Reshaping a minibinder against a HicB-like antitoxin domain

A tyrosine, flanked on its helix by leucine, valine and methionine, marked the site on the target, a HicB-like antitoxin domain-containing protein from Candidatus Kuenenbacteria. Beside this hydrophobic patch lay a glycine-containing loop and a more polar strand. All structures and binding effects described here were computed, and none was measured.

Target sequence: MPYNFTKQIRVIIEKDEDGIYIASVPSLSGCHTQAKTYEKVVERIQQAAGLYLEVMRDKDQLKHLLAKREPSFLAVEDLAIRI

Starting binder, 94 residues: SEEEKLILDIMIDVMEEIVNEPPDDDVVEISPARAQKRARSMFKFVKILWPKLGGNPEALKRAVRRIFLVQLGHLSEKSRRLYLNALKEIKAEQ

In the starting model, F45 and L49 on the binder's second helix and R66, I67 and V70 on its third covered the target helix around Y52. Binder Q71 hydrogen-bonded to that tyrosine and to the backbone of target G30 and H32. In each round, a script made substitutions in the best binder so far, called the parent sequence.

Round 1 made K44→H in the second helix, where the lysine only grazed target S29. The variant was predicted to match the parent sequence, which was kept. Histidine found no steady partner, and binder Q71 lost its contacts with target Y52 at no evident cost. Position 44 appeared to be peripheral.

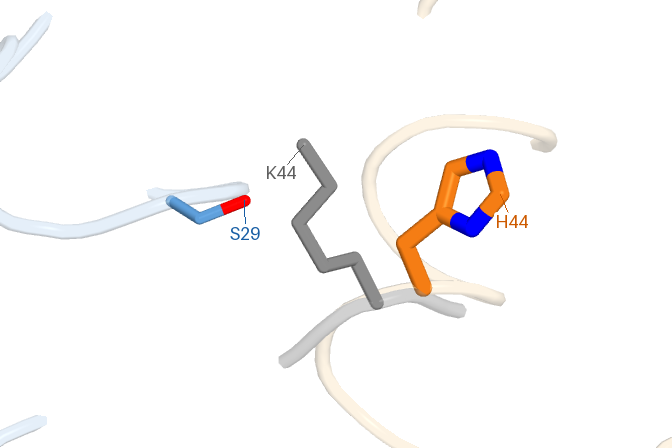
K44→H beside target S29, with the old side chain gray, the new one orange and target residues blue. Each close-up shows one of several predicted models, with close polar atoms joined by dashes; the text follows the consensus of the predictions, so the two can differ.

Round 2 combined R34→L + R38→W + K44→E in the same helix. R34 had formed a salt bridge with target D16, R38 had rested on target H32 and hydrogen-bonded to Q34, and K44 had brushed target S29. The computed verdict was essentially unchanged binding, so nothing was carried forward. Leucine grazed target I22, tryptophan lay across target H32, T33 and Q34, and glutamate stayed marginal. The broader packing may have offset the lost polar bonds.

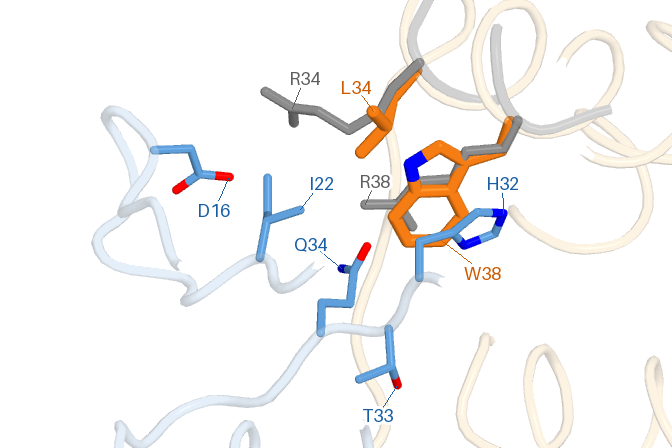
R38→W and R34→L with target D16, I22, H32, T33 and Q34.

Round 3 tried K52→L + V70→E + L75→H. K52, in the second helix, had touched target M56 and Q61 and paired with D58; V70 had sat against target Q47, A48 and L51; and loop residue L75 had met target Q34. The set was predicted to be unfavorable for binding and was dropped. No reliable bound arrangement emerged. Burying a charge at position 70 was one plausible cost, although no substitution was isolated.

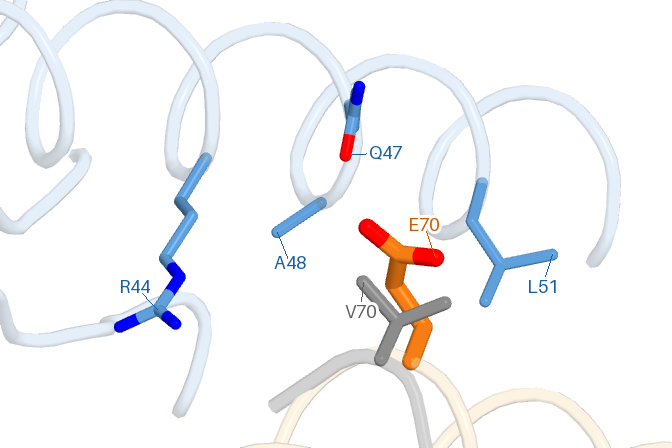
V70→E with target R44, Q47, A48 and L51.

Round 4 introduced M42→Q + I48→E + V70→L. In the second helix, M42 had leaned on target Y52 and I48 had skimmed target M56, while V70 had touched target Q47, A48 and L51. The combination was predicted to enhance affinity and became the parent sequence. Glutamine settled against target G30, glutamate remained at the fringe, and leucine contacted target Q47 and L51. An amide may have suited the target loop's polar backbone, and leucine offered longer hydrophobic reach, but the credit could not be divided.

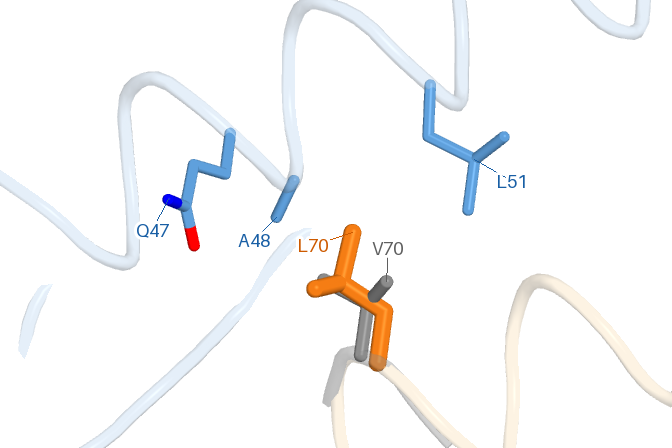
V70→L with target Q47, A48 and L51.

Round 5 made D26→N + V28→A + F45→W. In the binder's first loop, D26 had touched target K36 and formed a salt bridge with R44, and V28 had covered target Q34 and A35. F45 had nestled among target Y52, V55 and M56. With these substitutions in place, modelled binding was weaker, and the parent sequence stayed. Tryptophan kept the phenylalanine's partners, but both new loop residues nearly lost touch with the target. Removing a charge and shortening a side chain probably loosened the loop's hold.

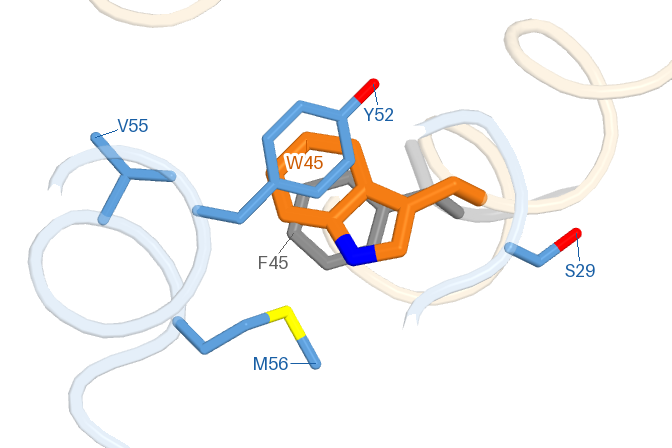
F45→W with target S29, Y52, V55 and M56.

Round 6 tested D25→E at a loop position that scarcely reached target R44. Introduced into the binder, it left predicted affinity about the same and was not adopted. Glutamate engaged that arginine no better, and binder V27 lost a backbone hydrogen bond to target K36. The extra length apparently offered nothing useful.

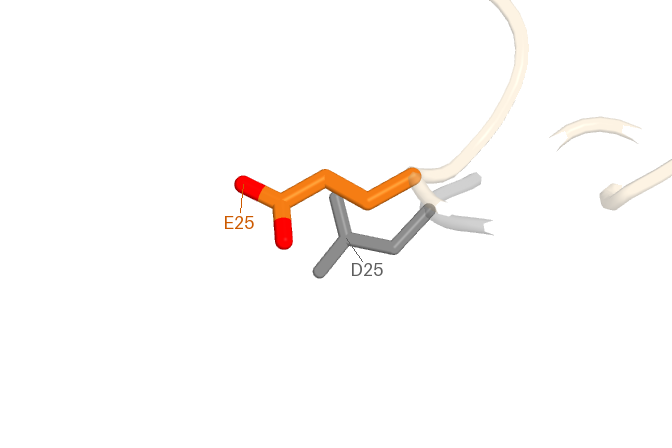
D25→E, with no target residue close enough to be drawn.

Round 7 combined F45→W + R66→Y + L70→I. F45 had contacted target Y52, V55 and M56; R66 had lain along target L51 and paired with E54; and L70 had touched target Q47 and L51. The variant was predicted to underperform the parent sequence by a wide margin and was discarded. It could not be placed on the target with confidence. Tyrosine could not have preserved the salt bridge, and reshaping three side chains together may have spoiled the fit to the target helix.

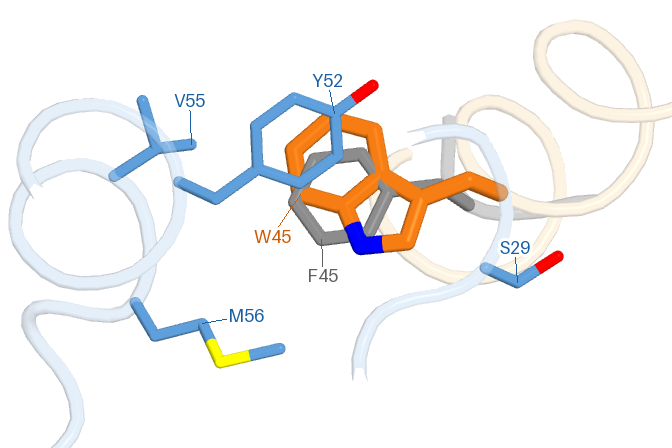
F45→W with target S29, Y52, V55 and M56.

Round 8 made E48→D, shortening a side chain that only brushed target M56. The computed verdict was little change in binding, and the parent sequence was retained. Aspartate was just as marginal, suggesting that the length of this acid mattered little.

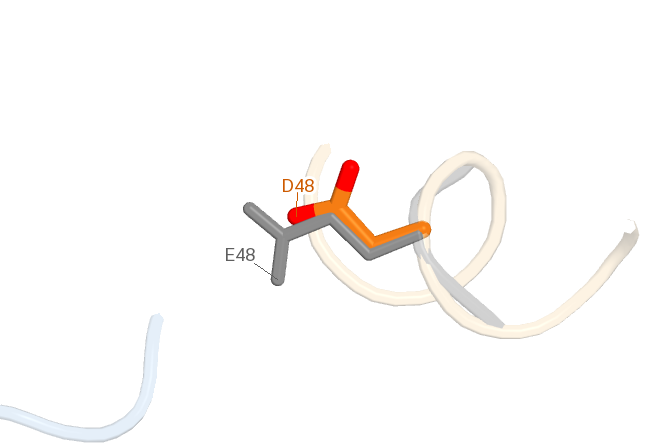
E48→D, with no target residue near enough to be shown.

Round 9 tried F45→Y + K52→M + R66→M. F45 had occupied the patch of target Y52, V55 and M56. K52 and R66 had rested on target M56 and L51 and formed salt bridges with target D58 and E54, respectively. The set was predicted to be highly unfavorable and was rejected. No dependable bound structure was available to inspect. Methionine could imitate the greasy stems of lysine and arginine but not their charges, and the added hydroxyl may have been awkward to bury.

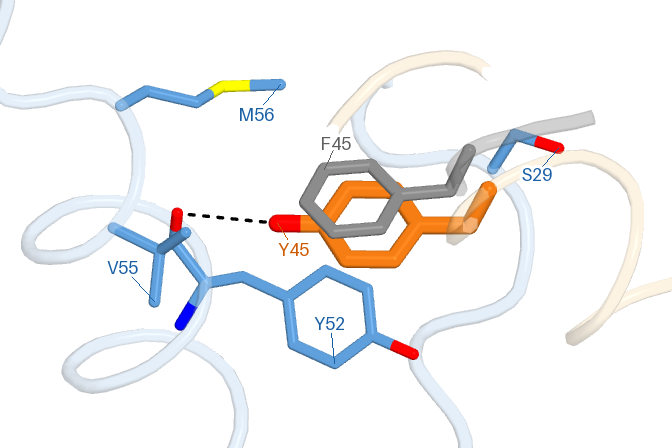
F45→Y with target S29, Y52, V55 and M56.

Round 10 tested K52→R, replacing the lysine that touched target M56 and paired with D58. Compared with the parent sequence, it was predicted to roughly preserve affinity, and it was not kept. Arginine stayed on target M56 but traded the salt bridge for a hydrogen bond to target Q61, while binder H74 gained one to target T33. That salt bridge therefore seemed replaceable.

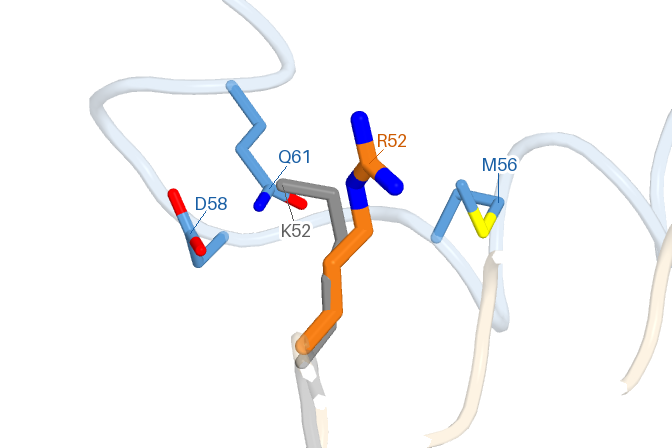
K52→R with target M56, D58 and Q61.

Round 11 made Q42→R, where glutamine had rested against target G30. With arginine in place, modelled binding was weaker, so glutamine stayed. Arginine hydrogen-bonded to the backbone of target G30 and H32, but binder Q71 lost its bond to target G30 and its contact with A48, and binder V27 lost its bond to target K36. The newcomer probably competed with Q71, a reminder that added hydrogen bonds can come at a neighbor's expense.

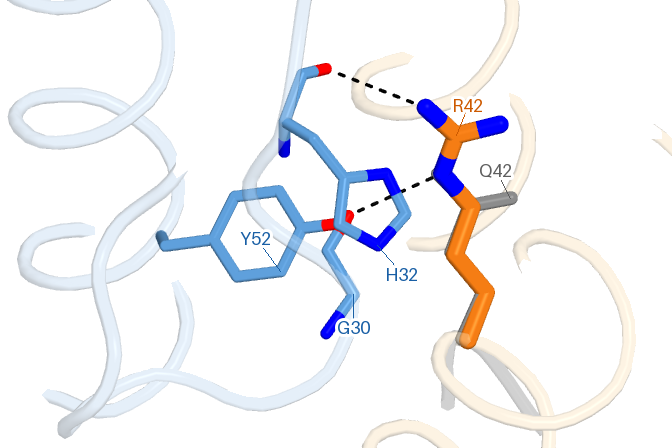
Q42→R with target G30, H32 and Y52.

Round 12 combined D26→S + L70→F + L75→N. D26 had touched target K36 and paired with R44, L70 had met target Q47 and L51, and L75 had covered target Q34. Together they compromised predicted affinity and were dropped. Serine and asparagine hardly reached the target. Phenylalanine spread onto target R44 and A48, but binder I67 shifted from target L51 to V55, and binder F45 and Q71 each lost some packing. The ring may have crowded its neighbors while the loops lost their grip.

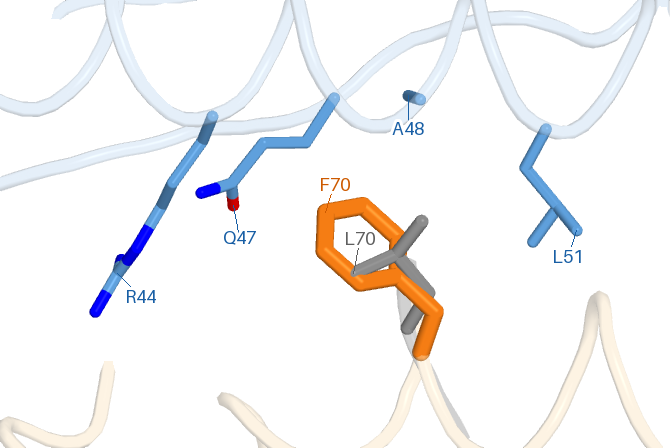
L70→F with target R44, Q47, A48 and L51.

Round 13 tested R38→Q, where arginine had lain against target H32 and hydrogen-bonded to target Q34. The variant was predicted to outperform the parent sequence and replaced it. Glutamine kept both interactions and added a backbone hydrogen bond with target H32. Binder S41 gained a backbone-to-backbone bond with target G30, and binder D26 a salt bridge with target K40. The shorter, neutral side chain probably let the helix seat more closely.

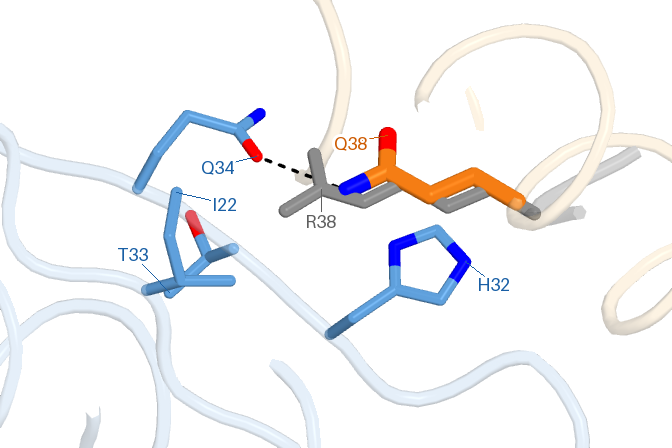
R38→Q with target I22, H32, T33 and Q34.

Round 14 made P32→A + Q42→D + E48→K in the second helix. P32 had no steady partner, Q42 by then touched target G30 and H32 and hydrogen-bonded to Y52, and E48 skimmed target M56. The computed verdict was greatly reduced binding, and the set was discarded. Alanine and lysine made no lasting contact, aspartate only grazed the target, and the new backbone bonds of binder Q38 and S41 disappeared. A short acid facing backbone carbonyls was a likely culprit, though losing proline could also have altered the helix's start.

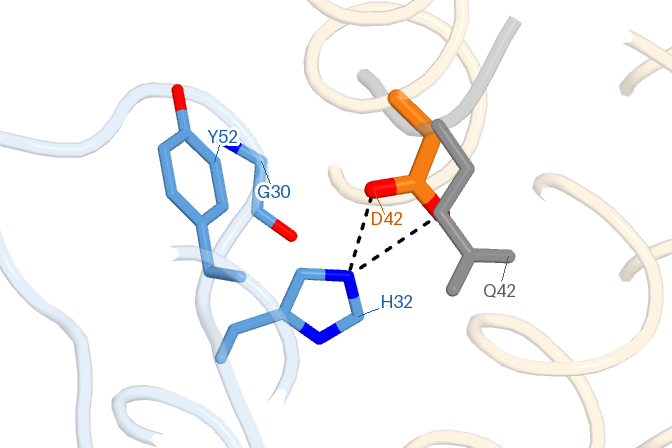
Q42→D with target G30, H32 and Y52.

Round 15 introduced M15→L + R34→L + V64→M. M15 and V64, in the first and third helices, had no steady target contact, while R34 now rested on target I22. The set was predicted to be favorable and became the parent sequence. L34 kept the contact with target I22, and the other two still made none. Binder V28 gained packing against target K36, while binder Q42 and Q71 lost some packing. Leucine plausibly suited its hydrophobic partner, but the contacts did not clearly explain the gain.

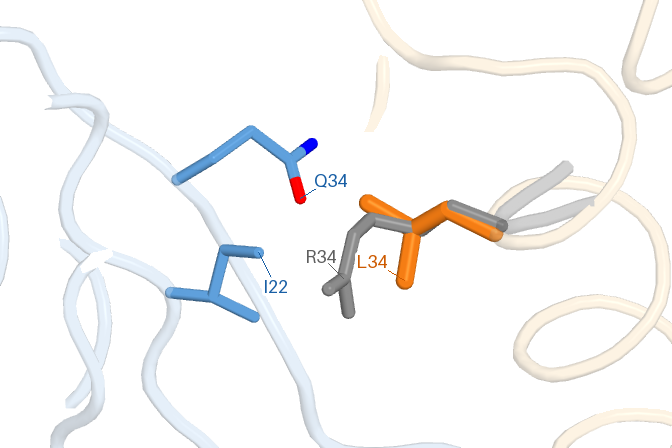
R34→L with target I22 and Q34.

Round 16 tried V28→I + S41→L + F45→N. V28 had covered target Q34, A35 and K36; S41 had hydrogen-bonded to the backbone of target G30; and F45 had contacted target S29, Y52, V55 and M56. The combination was predicted to reduce affinity sharply and was rejected. Isoleucine additionally reached target I20, but leucine exchanged the G30 bonds for one to target S29. Asparagine bonded to target Y52 while abandoning V55 and M56, and the binder's first loop lost bonds to target K40 and R44. Uncovering the hydrophobic patch probably contributed.

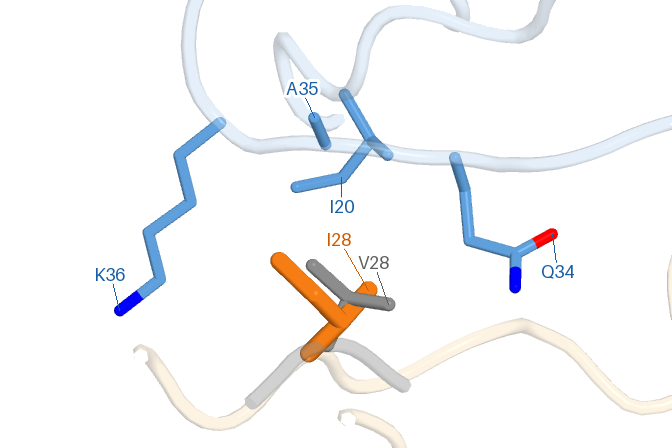
V28→I with target I20, Q34, A35 and K36.

Round 17 tested L70→Y, where leucine had touched target Q47 and L51. With tyrosine in place, expected binding was weaker than for the parent sequence, which was kept. Tyrosine hydrogen-bonded to target Q47 and the backbone of R44, but left L51 for A48. Binder Q38 also lost its backbone bond with target H32. As with phenylalanine, an aromatic ring here seemed to disturb the surrounding fit.

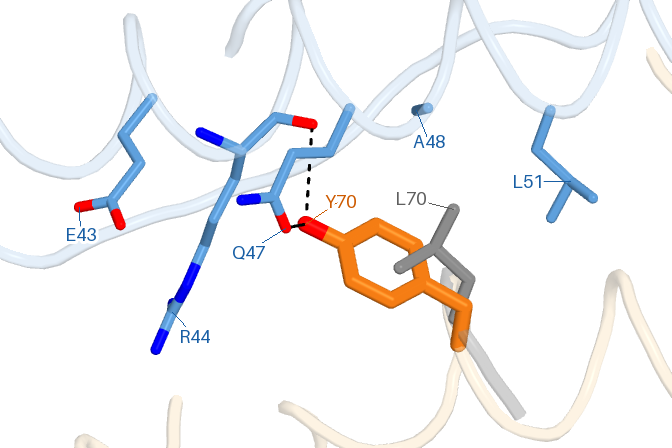
L70→Y with target E43, R44, Q47, A48 and L51.

Round 18 combined V28→Y + E48→F + Y83→T. V28 had lain on target Q34, A35 and K36, E48 had brushed target M56, and Y83, in the fourth helix, had grazed target H32. Introduced together, they severely compromised predicted affinity and were not kept. Y28 reached target I20 and bonded to the backbone of K36 but left Q34, F48 settled on target M56, and T83 made no steady contact. Binder D25, D26 and V27 all lost backbone hydrogen bonds to the target, suggesting that the bulky tyrosine had displaced the loop.

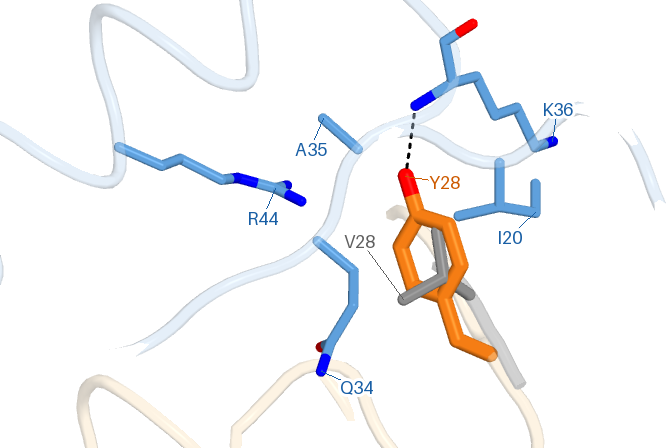
V28→Y with target I20, Q34, A35, K36 and R44.

The best design came from round 15 and carried M15→L + R34→L + R38→Q + M42→Q + I48→E + V64→M + V70→L. It was predicted to bind far better than the starting binder, with a confidently modelled interface.

Final sequence: SEEEKLILDIMIDVLEEIVNEPPDDDVVEISPALAQKQARSQFKFVKELWPKLGGNPEALKRAMRRIFLLQLGHLSEKSRRLYLNALKEIKAEQ

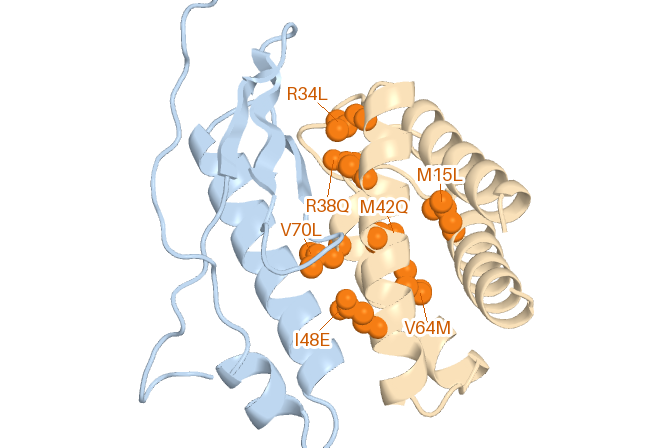
The final complex, with the target pale blue, the binder pale orange and side chains that differ from the start as orange spheres.

The predictions favored a binder that covered target L51, Y52, V55 and M56 with hydrophobic side chains: phenylalanine at 45 and aliphatic residues at 49, 67 and 70, with R66 alongside to pair with target E54. Every variant that replaced F45 or R66 fared worse, although neither was changed alone. Facing target G30, H32, Q34 and the Y52 hydroxyl, the models favored neutral hydrogen-bonding residues, namely glutamine at binder positions 38, 42 and 71 and a small serine at 41. In the first loop, they favored an acid at 26 and a compact valine at 28, which accompanied backbone bonds to target K36 and R44.

The clearest things to avoid were arginine at 42 and tyrosine at 70, each of which added hydrogen bonds yet lowered predicted affinity. Combined substitutions also cast doubt on an acid at 42 or 70, phenylalanine at 70, and bulky residues at 28 or 41.